# Designing a minibinder against a Paenibacillus stress protein

The target is a stress protein from Paenibacillus, or possibly one domain of it.

Target sequence: MYEHLVLLKVKDSFTAEQREETVKKALAFKEEVPGILGISAGVIETENPQHKQGFALALRLTFEDKQACLHYDAHPAHQAFLKEVGPYIEEIIIADYPF

Starting binder: QSYREILEEMKGLLRERLDEIARELRLSEEDKRELIEWLDDVFAYMREKYEEYVRNGELDEDELLDLTEEDMEPYYASFAKSMLSWAAYLVRRR

The predicted pose of the binder on its target:
Amino acid sequence: MYEHLVLLKVKDSFTAEQREETVKKALAFKEEVPGILGISAGVIETENPQHKQGFALALRLTFEDKQACLHYDAHPAHQAFLKEVGPYIEEIIIADYPF
Amino acid sequence: QSYREILEEMKGLLRERLDEIARELRLSEEDKRELIEWLDDVFAYMREKYEEYVRNGELDEDELLDLTEEDMEPYYASFAKSMLSWAAYLVRRR
């Protein structure tokens, strides 16, 4: 199995409503992209600023294998998501690992 | 038939769907032009990523061909859904 973790730091202009909509769009990948075994996404509620480091959104995708993750990366649903959210992204942290 | 040829065939079908969406939503010529640019950009991104992964040995070209043939209908459907969503955004911002 292969895990894909994403943390997004977004501009203040990206409203709370837009953040919740982004979470819903990410969750829809489960139905659109082959090879996703599980997905979760949410608005980060971490209270300690030193732990949160200003990150606002988290995504976790579990893939069947690394190849499924690479197919997701190339998938048009993923690119469409990036075109909608990308202008508001200030920083991104990605952690990919097999398990 | 190569995965590149399969992808170009899918792009052609998506361009036909784009023309239908443009008529259904009554897109201005400017908005239709932006939708065409969106389609070109998203498709170029997909092609570039697959070429990179094949070049780097992270995806097997034969395995990629099998996947795109088996998953072509879901790929088309997902792409068409995203394209419609983008077209609706263009209408709303006007």

All structures and binding effects described here are computed predictions, not measurements.

## Round 1: Y45M/E58D/S85R

Binder Y45, in helix 2, rests against target Q79, loop residue E58 forms a salt bridge with target K66, and S85, in helix 3, grazes target E84. What does Y45M/E58D/S85R do?

Prediction: The variant is predicted to bind better and becomes the parent sequence. M45 stays against Q79, D58 trades the bridge for contact with target L70, and R85 pairs with target E32. That new charge pair may help, though the edits cannot be judged separately.

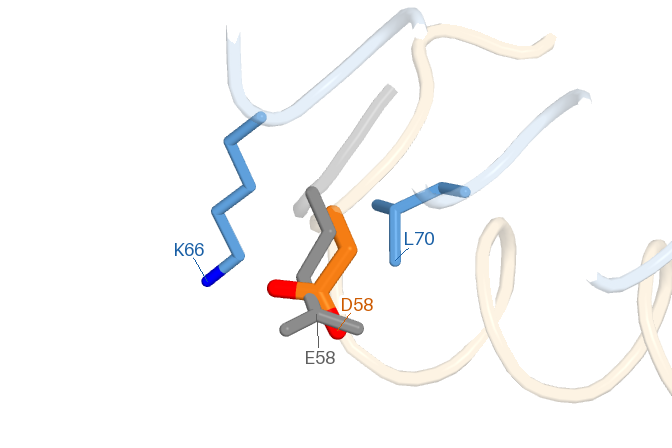
E58D is shown with target K66 and L70, with the old side chain gray, the new one orange and target residues blue, as in all close-ups. Only one of the repeated predictions is pictured each time, with dashes for its possible hydrogen bonds; the text goes by what most predictions agree on, which may be fewer bonds.

## Round 2: L59A/S78G

The binder's loop residue L59 lies against target Q67, L70 and H71, while S78 in helix 3 brushes target H75 and A77. How does L59A/S78G fare?

Prediction: This is a predicted loss, so the parent sequence stays. A59 makes no lasting contact, and G78 only skims target E32. Alanine probably cannot fill leucine's space, and glycine may loosen the helix.

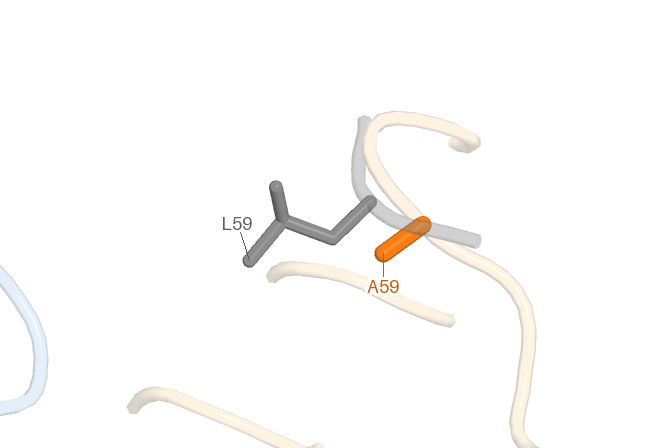
L59A is shown with the old binder overlaid on the new pose and no target residue near enough to draw.

## Round 3: D58M/L64F

Binder D58 touches target L70, and L64 in helix 3 just reaches target H71. Is D58M/L64F helpful or harmful?

Prediction: The pair is predicted to be very harmful and is dropped. The model cannot place the binder reliably, so no contacts explain the result. Crowding by the larger ring at 64 is one possibility.

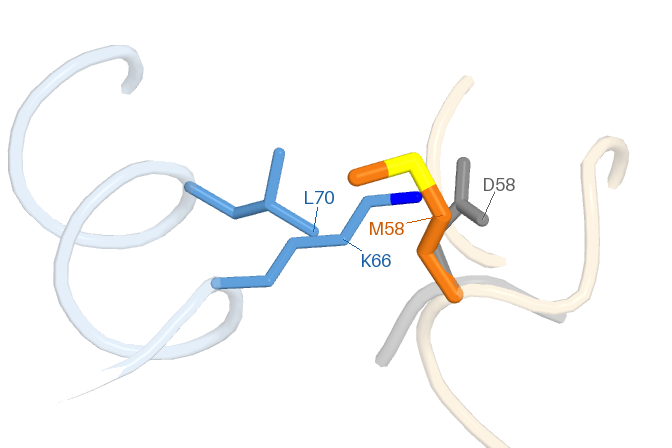
D58M is overlaid on the earlier pose, near target K66 and L70.

## Round 4: M46Q/K81R

Binder M46 in helix 2 sits against target P76, and K81 in helix 3 is salt-bridged to target E32. What follows from M46Q/K81R?

Prediction: The variant is predicted to bind far worse and is set aside, with no trustworthy pose. Arginine preserves the charge, so suspicion falls on glutamine, a polar replacement in a nonpolar contact, but neither edit is tested alone.

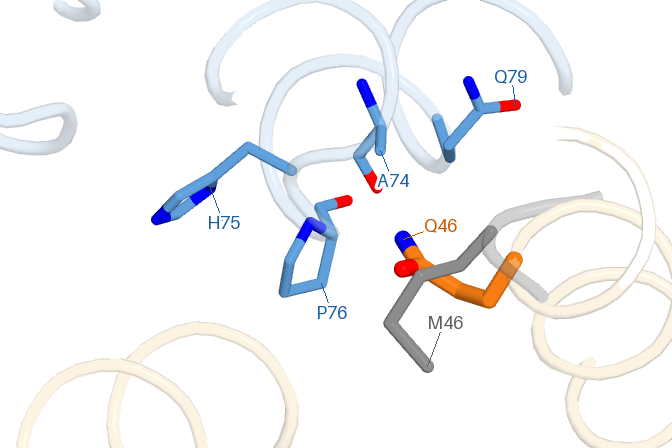
M46Q is overlaid on the earlier pose, beside target A74, H75, P76 and Q79.

## Round 5: L59K/E63D/R85E

Binder L59 covers target Q67, L70 and H71, E63 in helix 3 grazes target Q67, and R85 pairs with target E32. Where does L59K/E63D/R85E lead?

Prediction: A large predicted loss leaves the parent sequence unchanged. The binder's placement is uncertain, but chemistry suggests two problems: lysine brings charge to a hydrophobic contact, and E85 would repel E32.

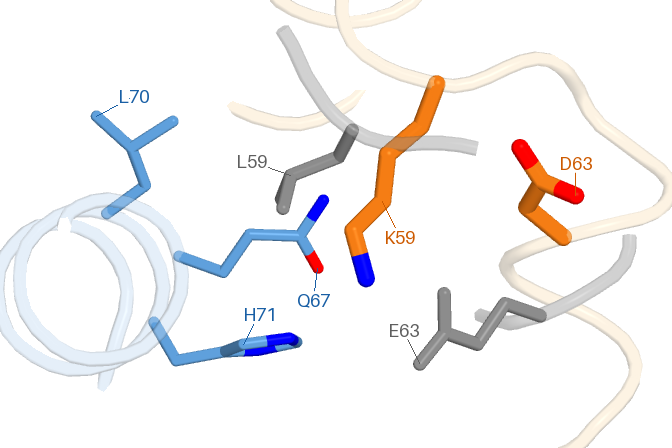
L59K/E63D is overlaid on the earlier pose, with target Q67, L70 and H71.

## Round 6: P74E

Binder P74, in helix 3, has no stable contact with the target. Does P74E matter?

Prediction: This edit is predicted to boost binding and joins the parent sequence. E74 lies against target P34 and H75 and hydrogen-bonds to H75. The longer polar side chain probably helps by reaching a surface that proline cannot, and removing proline may also steady the helix.

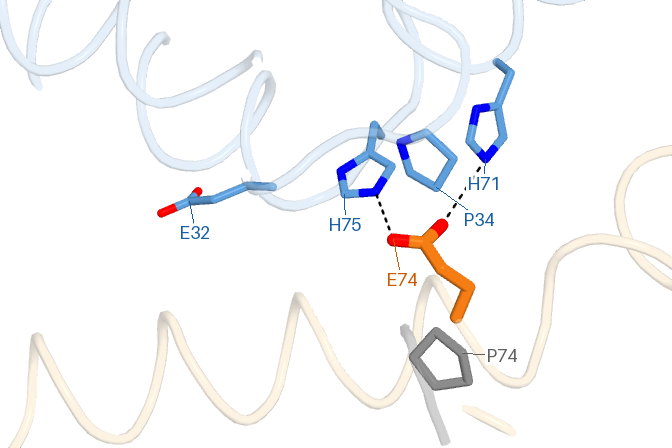
P74E is shown with target E32, P34, H71 and H75.

## Round 7: D41H/K49M/Y53F

In binder helix 2, D41 forms a salt bridge with target K83, and K49 forms one with target D73. Y53 contacts target L70 and A74 and hydrogen-bonds to D73 and the L70 backbone. What should we expect of D41H/K49M/Y53F?

Prediction: The set is predicted to diminish binding sharply and is not kept. No dependable pose emerges. Removing the charges behind both salt bridges is a plausible cause, though blame cannot be assigned to any one edit.

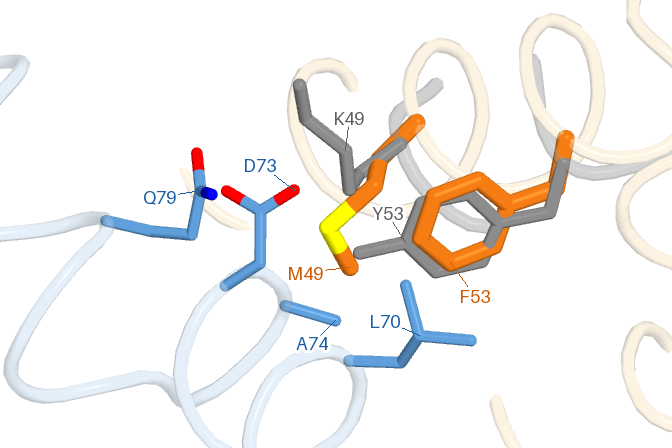
Y53F/K49M is overlaid on the earlier pose, with target L70, D73, A74 and Q79.

## Round 8: Y53F/L67F/D71S

Binder Y53 still has its hydrogen bonds to target L70 and D73. In helix 3, L67 brushes target Q67 and H71, and D71 touches H71. How about Y53F/L67F/D71S?

Prediction: The variant is predicted to bind far better and becomes the parent sequence. F53 lies across target L70, D73 and A74, F67 settles against H71, and S71 makes no steady contact. Closer aromatic packing may explain the gain, though the credit is shared. The tyrosine hydroxyl appears dispensable here, which points toward D41H or K49M as the trouble in round 7.

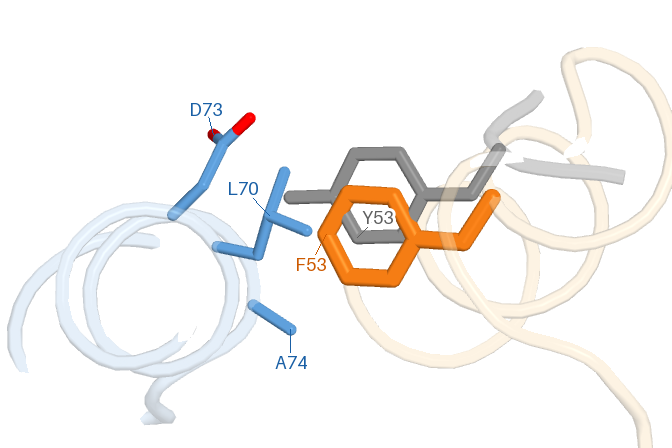
Y53F is shown with target L70, D73 and A74.

## Round 9: E74Q

Binder E74 contacts target P34 and hydrogen-bonds to target H75. What happens when E74Q removes its charge?

Prediction: The edit is predicted to be harmless but no improvement, so E74 stays. Q74 keeps those contacts and adds a hydrogen bond to the backbone of target E32. Reach and hydrogen bonding seem to matter more than negative charge.

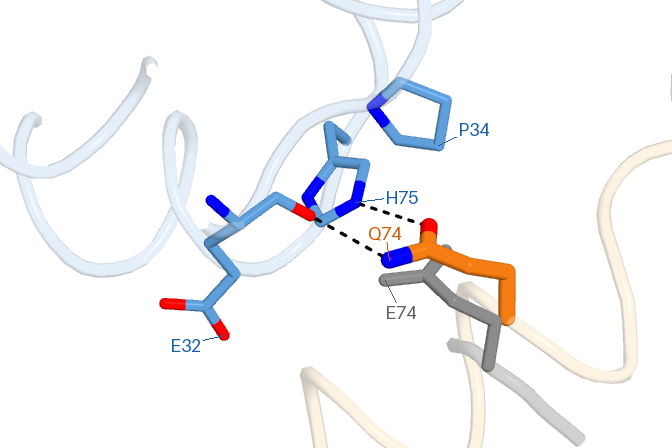
E74Q is shown with target E32, P34 and H75.

## Round 10: S82N/W86Y

In binder helix 3, S82 skims target A77 and A80, and W86 leans on target E84. What comes of S82N/W86Y?

Prediction: Predicted binding is about the same, and the parent sequence stands. N82 meets A80, while Y86 has no persistent contact. Either the changes offset each other or neither contact counts for much.

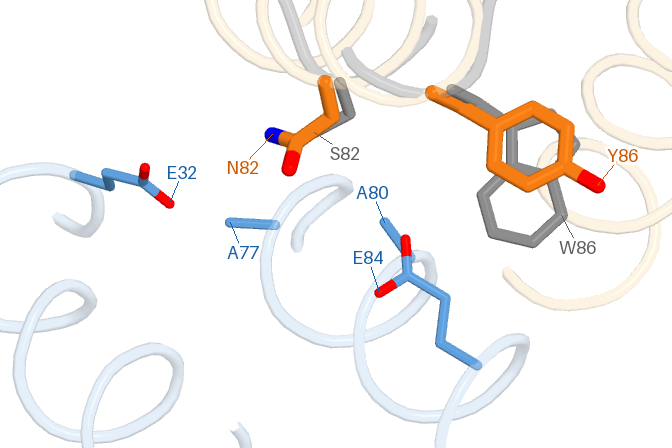
S82N/W86Y is shown with target E32, A77, A80 and E84.

## Round 11: M46L/F53Y/F67Y

Binder M46 touches target P76, F53 covers target L70, D73 and A74, and F67 meets target H71. Does M46L/F53Y/F67Y change the picture?

Prediction: These edits are predicted to be very harmful and are discarded. Without a reliable pose, the cause is open. The added hydroxyls may be costly to bury, or branched leucine may fit less well than flexible methionine.

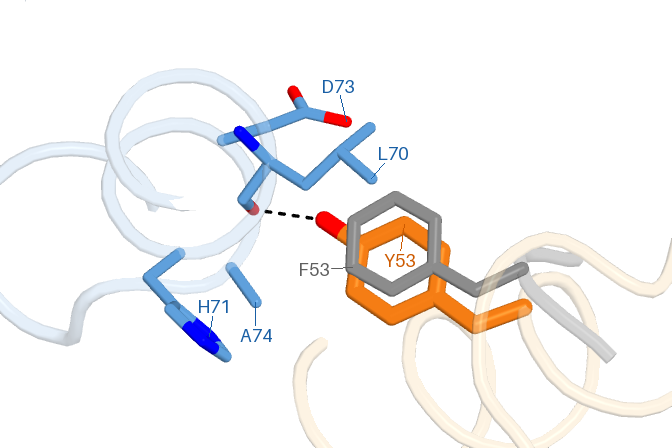
F53Y is shown with target L70, H71, D73 and A74.

## Round 12: L59G

Binder L59 now rests on target Q67 and L70. What does L59G do by itself?

Prediction: It brings a large predicted loss, so leucine stays. G59 has no lasting hold on the target. As with alanine in round 2, lost hydrophobic packing is a likely cause, and glycine may also make the loop floppier.

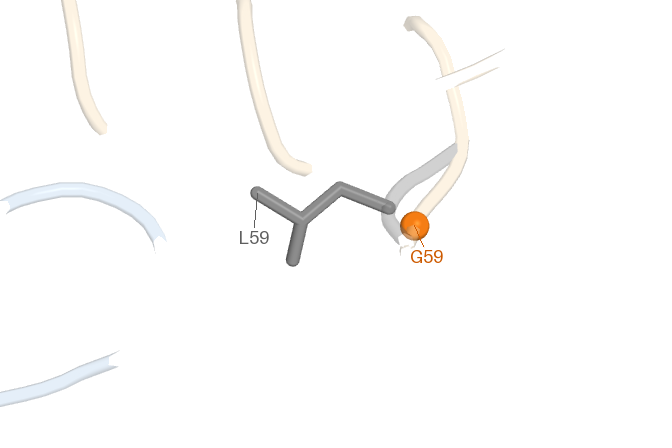
L59G is shown with the old binder overlaid on the new pose and no target residue within drawing range.

## Round 13: D41M/M45I

Binder D41 pairs with target K83, and M45 reaches target Q79, L82 and K83. How does the binder respond to D41M/M45I?

Prediction: It is predicted to bind much worse, and the edits are dropped. The pose moves: M41 meets target Q79, I45 meets target A74, and binder W38 and V42 lose K83. As in round 7, the charge at 41 is gone, suggesting that it anchors this end, although isoleucine's shorter, branched shape could also contribute.

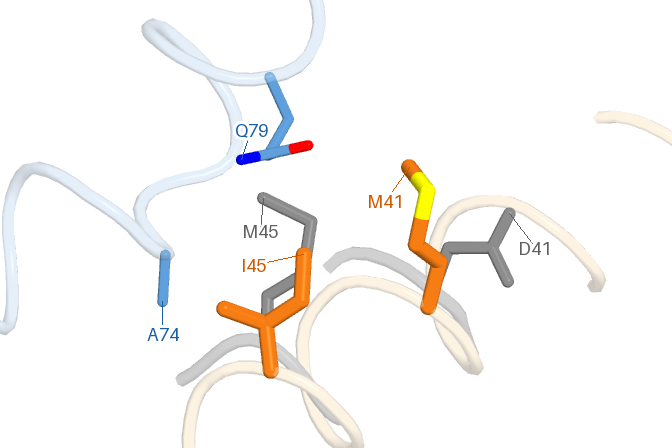
M45I/D41M is shown with target A74 and Q79, with the old binder overlaid on the new pose.

## Round 14: F53E/L59F/F67Y

Binder F53 covers target L70, D73 and A74, L59 touches target Q67 and L70, and F67 lies against target H71. What is the effect of F53E/L59F/F67Y?

Prediction: The combination is predicted to diminish binding greatly and is not adopted. In an altered pose, E53 pairs with target K66, F59 meets K66 and Q67, and Y67 hydrogen-bonds to the backbone of target A68. Binder D41 loses its bridge to target K83. The new polar contacts apparently cannot make up for that loss and the missing ring at 53.

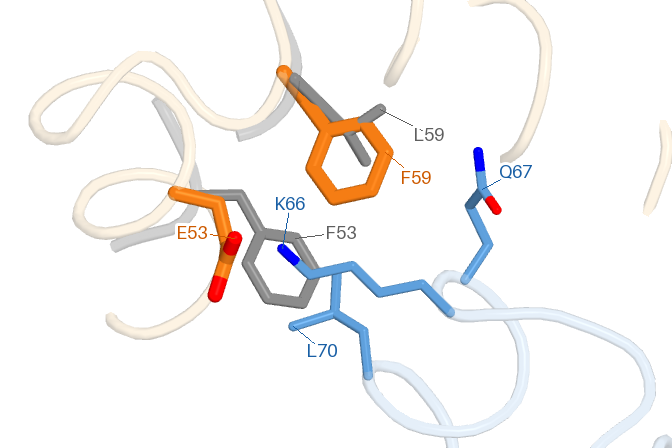
F53E/L59F is shown with target K66, Q67 and L70, with the old binder overlaid on the new pose.

## Round 15: D58Y

Binder D58 now forms a salt bridge with target K66 and touches target L70. Does D58Y help or hurt?

Prediction: The edit is predicted to be roughly neutral, and D58 remains. Y58 keeps the L70 contact without the bridge. The charge pair may be worth little, or the ring may compensate for it.

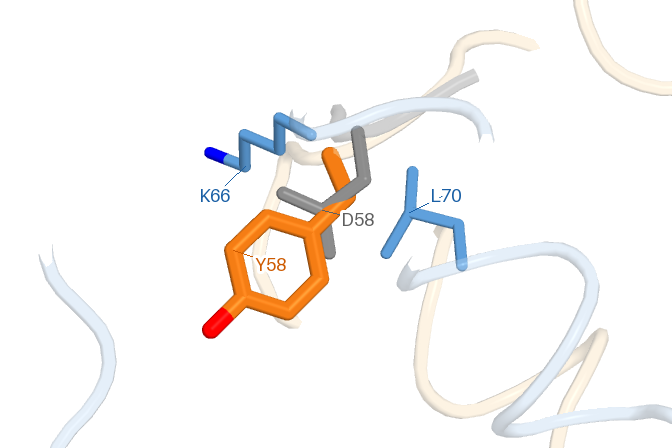
D58Y is shown with target K66 and L70.

## Round 16: M46Y/E74R

Binder M46 sits against target P76, while E74 touches target P34 and hydrogen-bonds to target H75. What does M46Y/E74R bring?

Prediction: The predicted loss is large, and the parent sequence holds. Y46 contacts target A74 instead of P76, and R74 keeps P34 but loses H75. Arginine may be poorly shaped for the hydrogen bond that glutamate and glutamine both make, and tyrosine may be too bulky at 46.

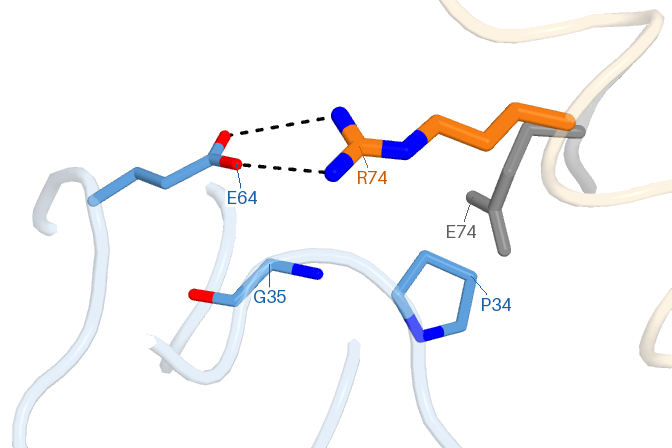
E74R is shown with target P34, G35 and E64, with the old binder overlaid on the new pose.

## Round 17: D60S/S82L

The binder's loop residue D60 has no steady target contact, and S82 only grazes target A77 and A80. What do we get from D60S/S82L?

Prediction: The pair gives a predicted gain and enters the parent sequence. S60 still makes no stable contact, but L82 presses against target P76. Binder M46 moves from P76 to target A74, and F67 extends onto target L70 and A74. Leucine plausibly adds nonpolar burial that asparagine does not, though S60 could help indirectly.

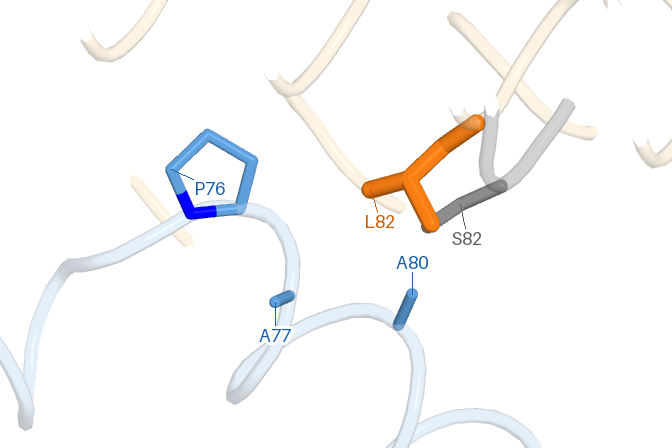
S82L is shown with target P76, A77 and A80.

## Round 18: F67W

Binder F67 spans target L70, H71 and A74. How does F67W compare?

Prediction: Binding is predicted to be essentially unchanged, so F67 stays. W67 contacts and hydrogen-bonds to H71 but gives up L70 and A74. The new bond may roughly balance the lost packing.

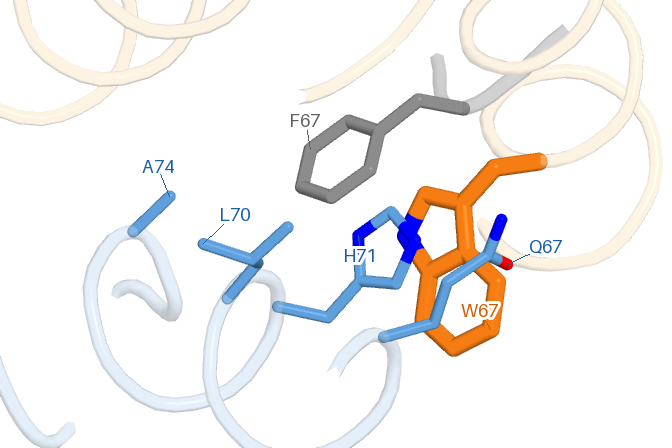
F67W is shown with target Q67, L70, H71 and A74.

## The final design

The best design comes from round 17 and carries Y45M/Y53F/E58D/D60S/L67F/D71S/P74E/S82L/S85R. It is predicted to bind far better than the starting binder, and its interface is modelled with confidence.

Final binder: QSYREILEEMKGLLRERLDEIARELRLSEEDKRELIEWLDDVFAMMREKYEEFVRNGDLSEDELLDFTEESMEEYYASFAKLMLRWAAYLVRRR

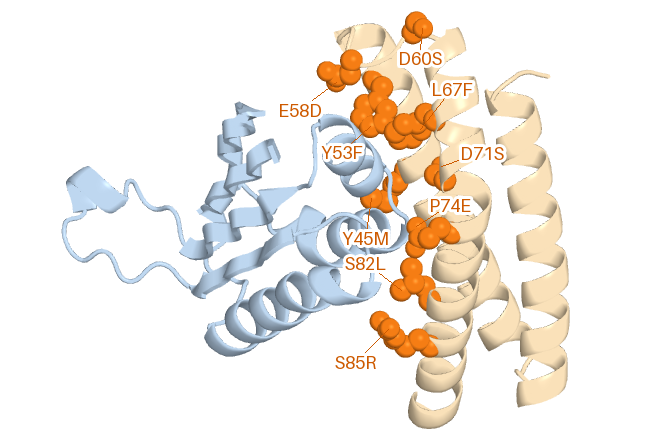
The final complex shows the target in pale blue, the binder in pale orange and side chains that differ from the start as orange spheres.

## What this target wants from a binder

The predictions favor hydrophobic cover along the target's helical surface. Binder F53 and F67 cover target L70 and A74, helped by L59 at L70 and by M46 and Y50 at A74. Binder Y75, F79 and L82 surround target P76, while V42 and M45 meet the stretch from target Q79 to K83.

Around this core, the models favor complementary charges: binder D41 for target K83, K49 for target D73, and R85 for target E32. Binder position 74 suits glutamate or glutamine, each modelled hydrogen-bonding to target H75. There is also room for tyrosine at binder position 58 or tryptophan at 67.

The clearest predicted hazard is stripping away the side chain of binder L59. The other warnings come from combined edits and are less certain: avoid removing the charges at binder positions 41 and 49, reversing the charge at 85, replacing M46, or introducing glutamate at 53, tyrosine at 67 or arginine at 74.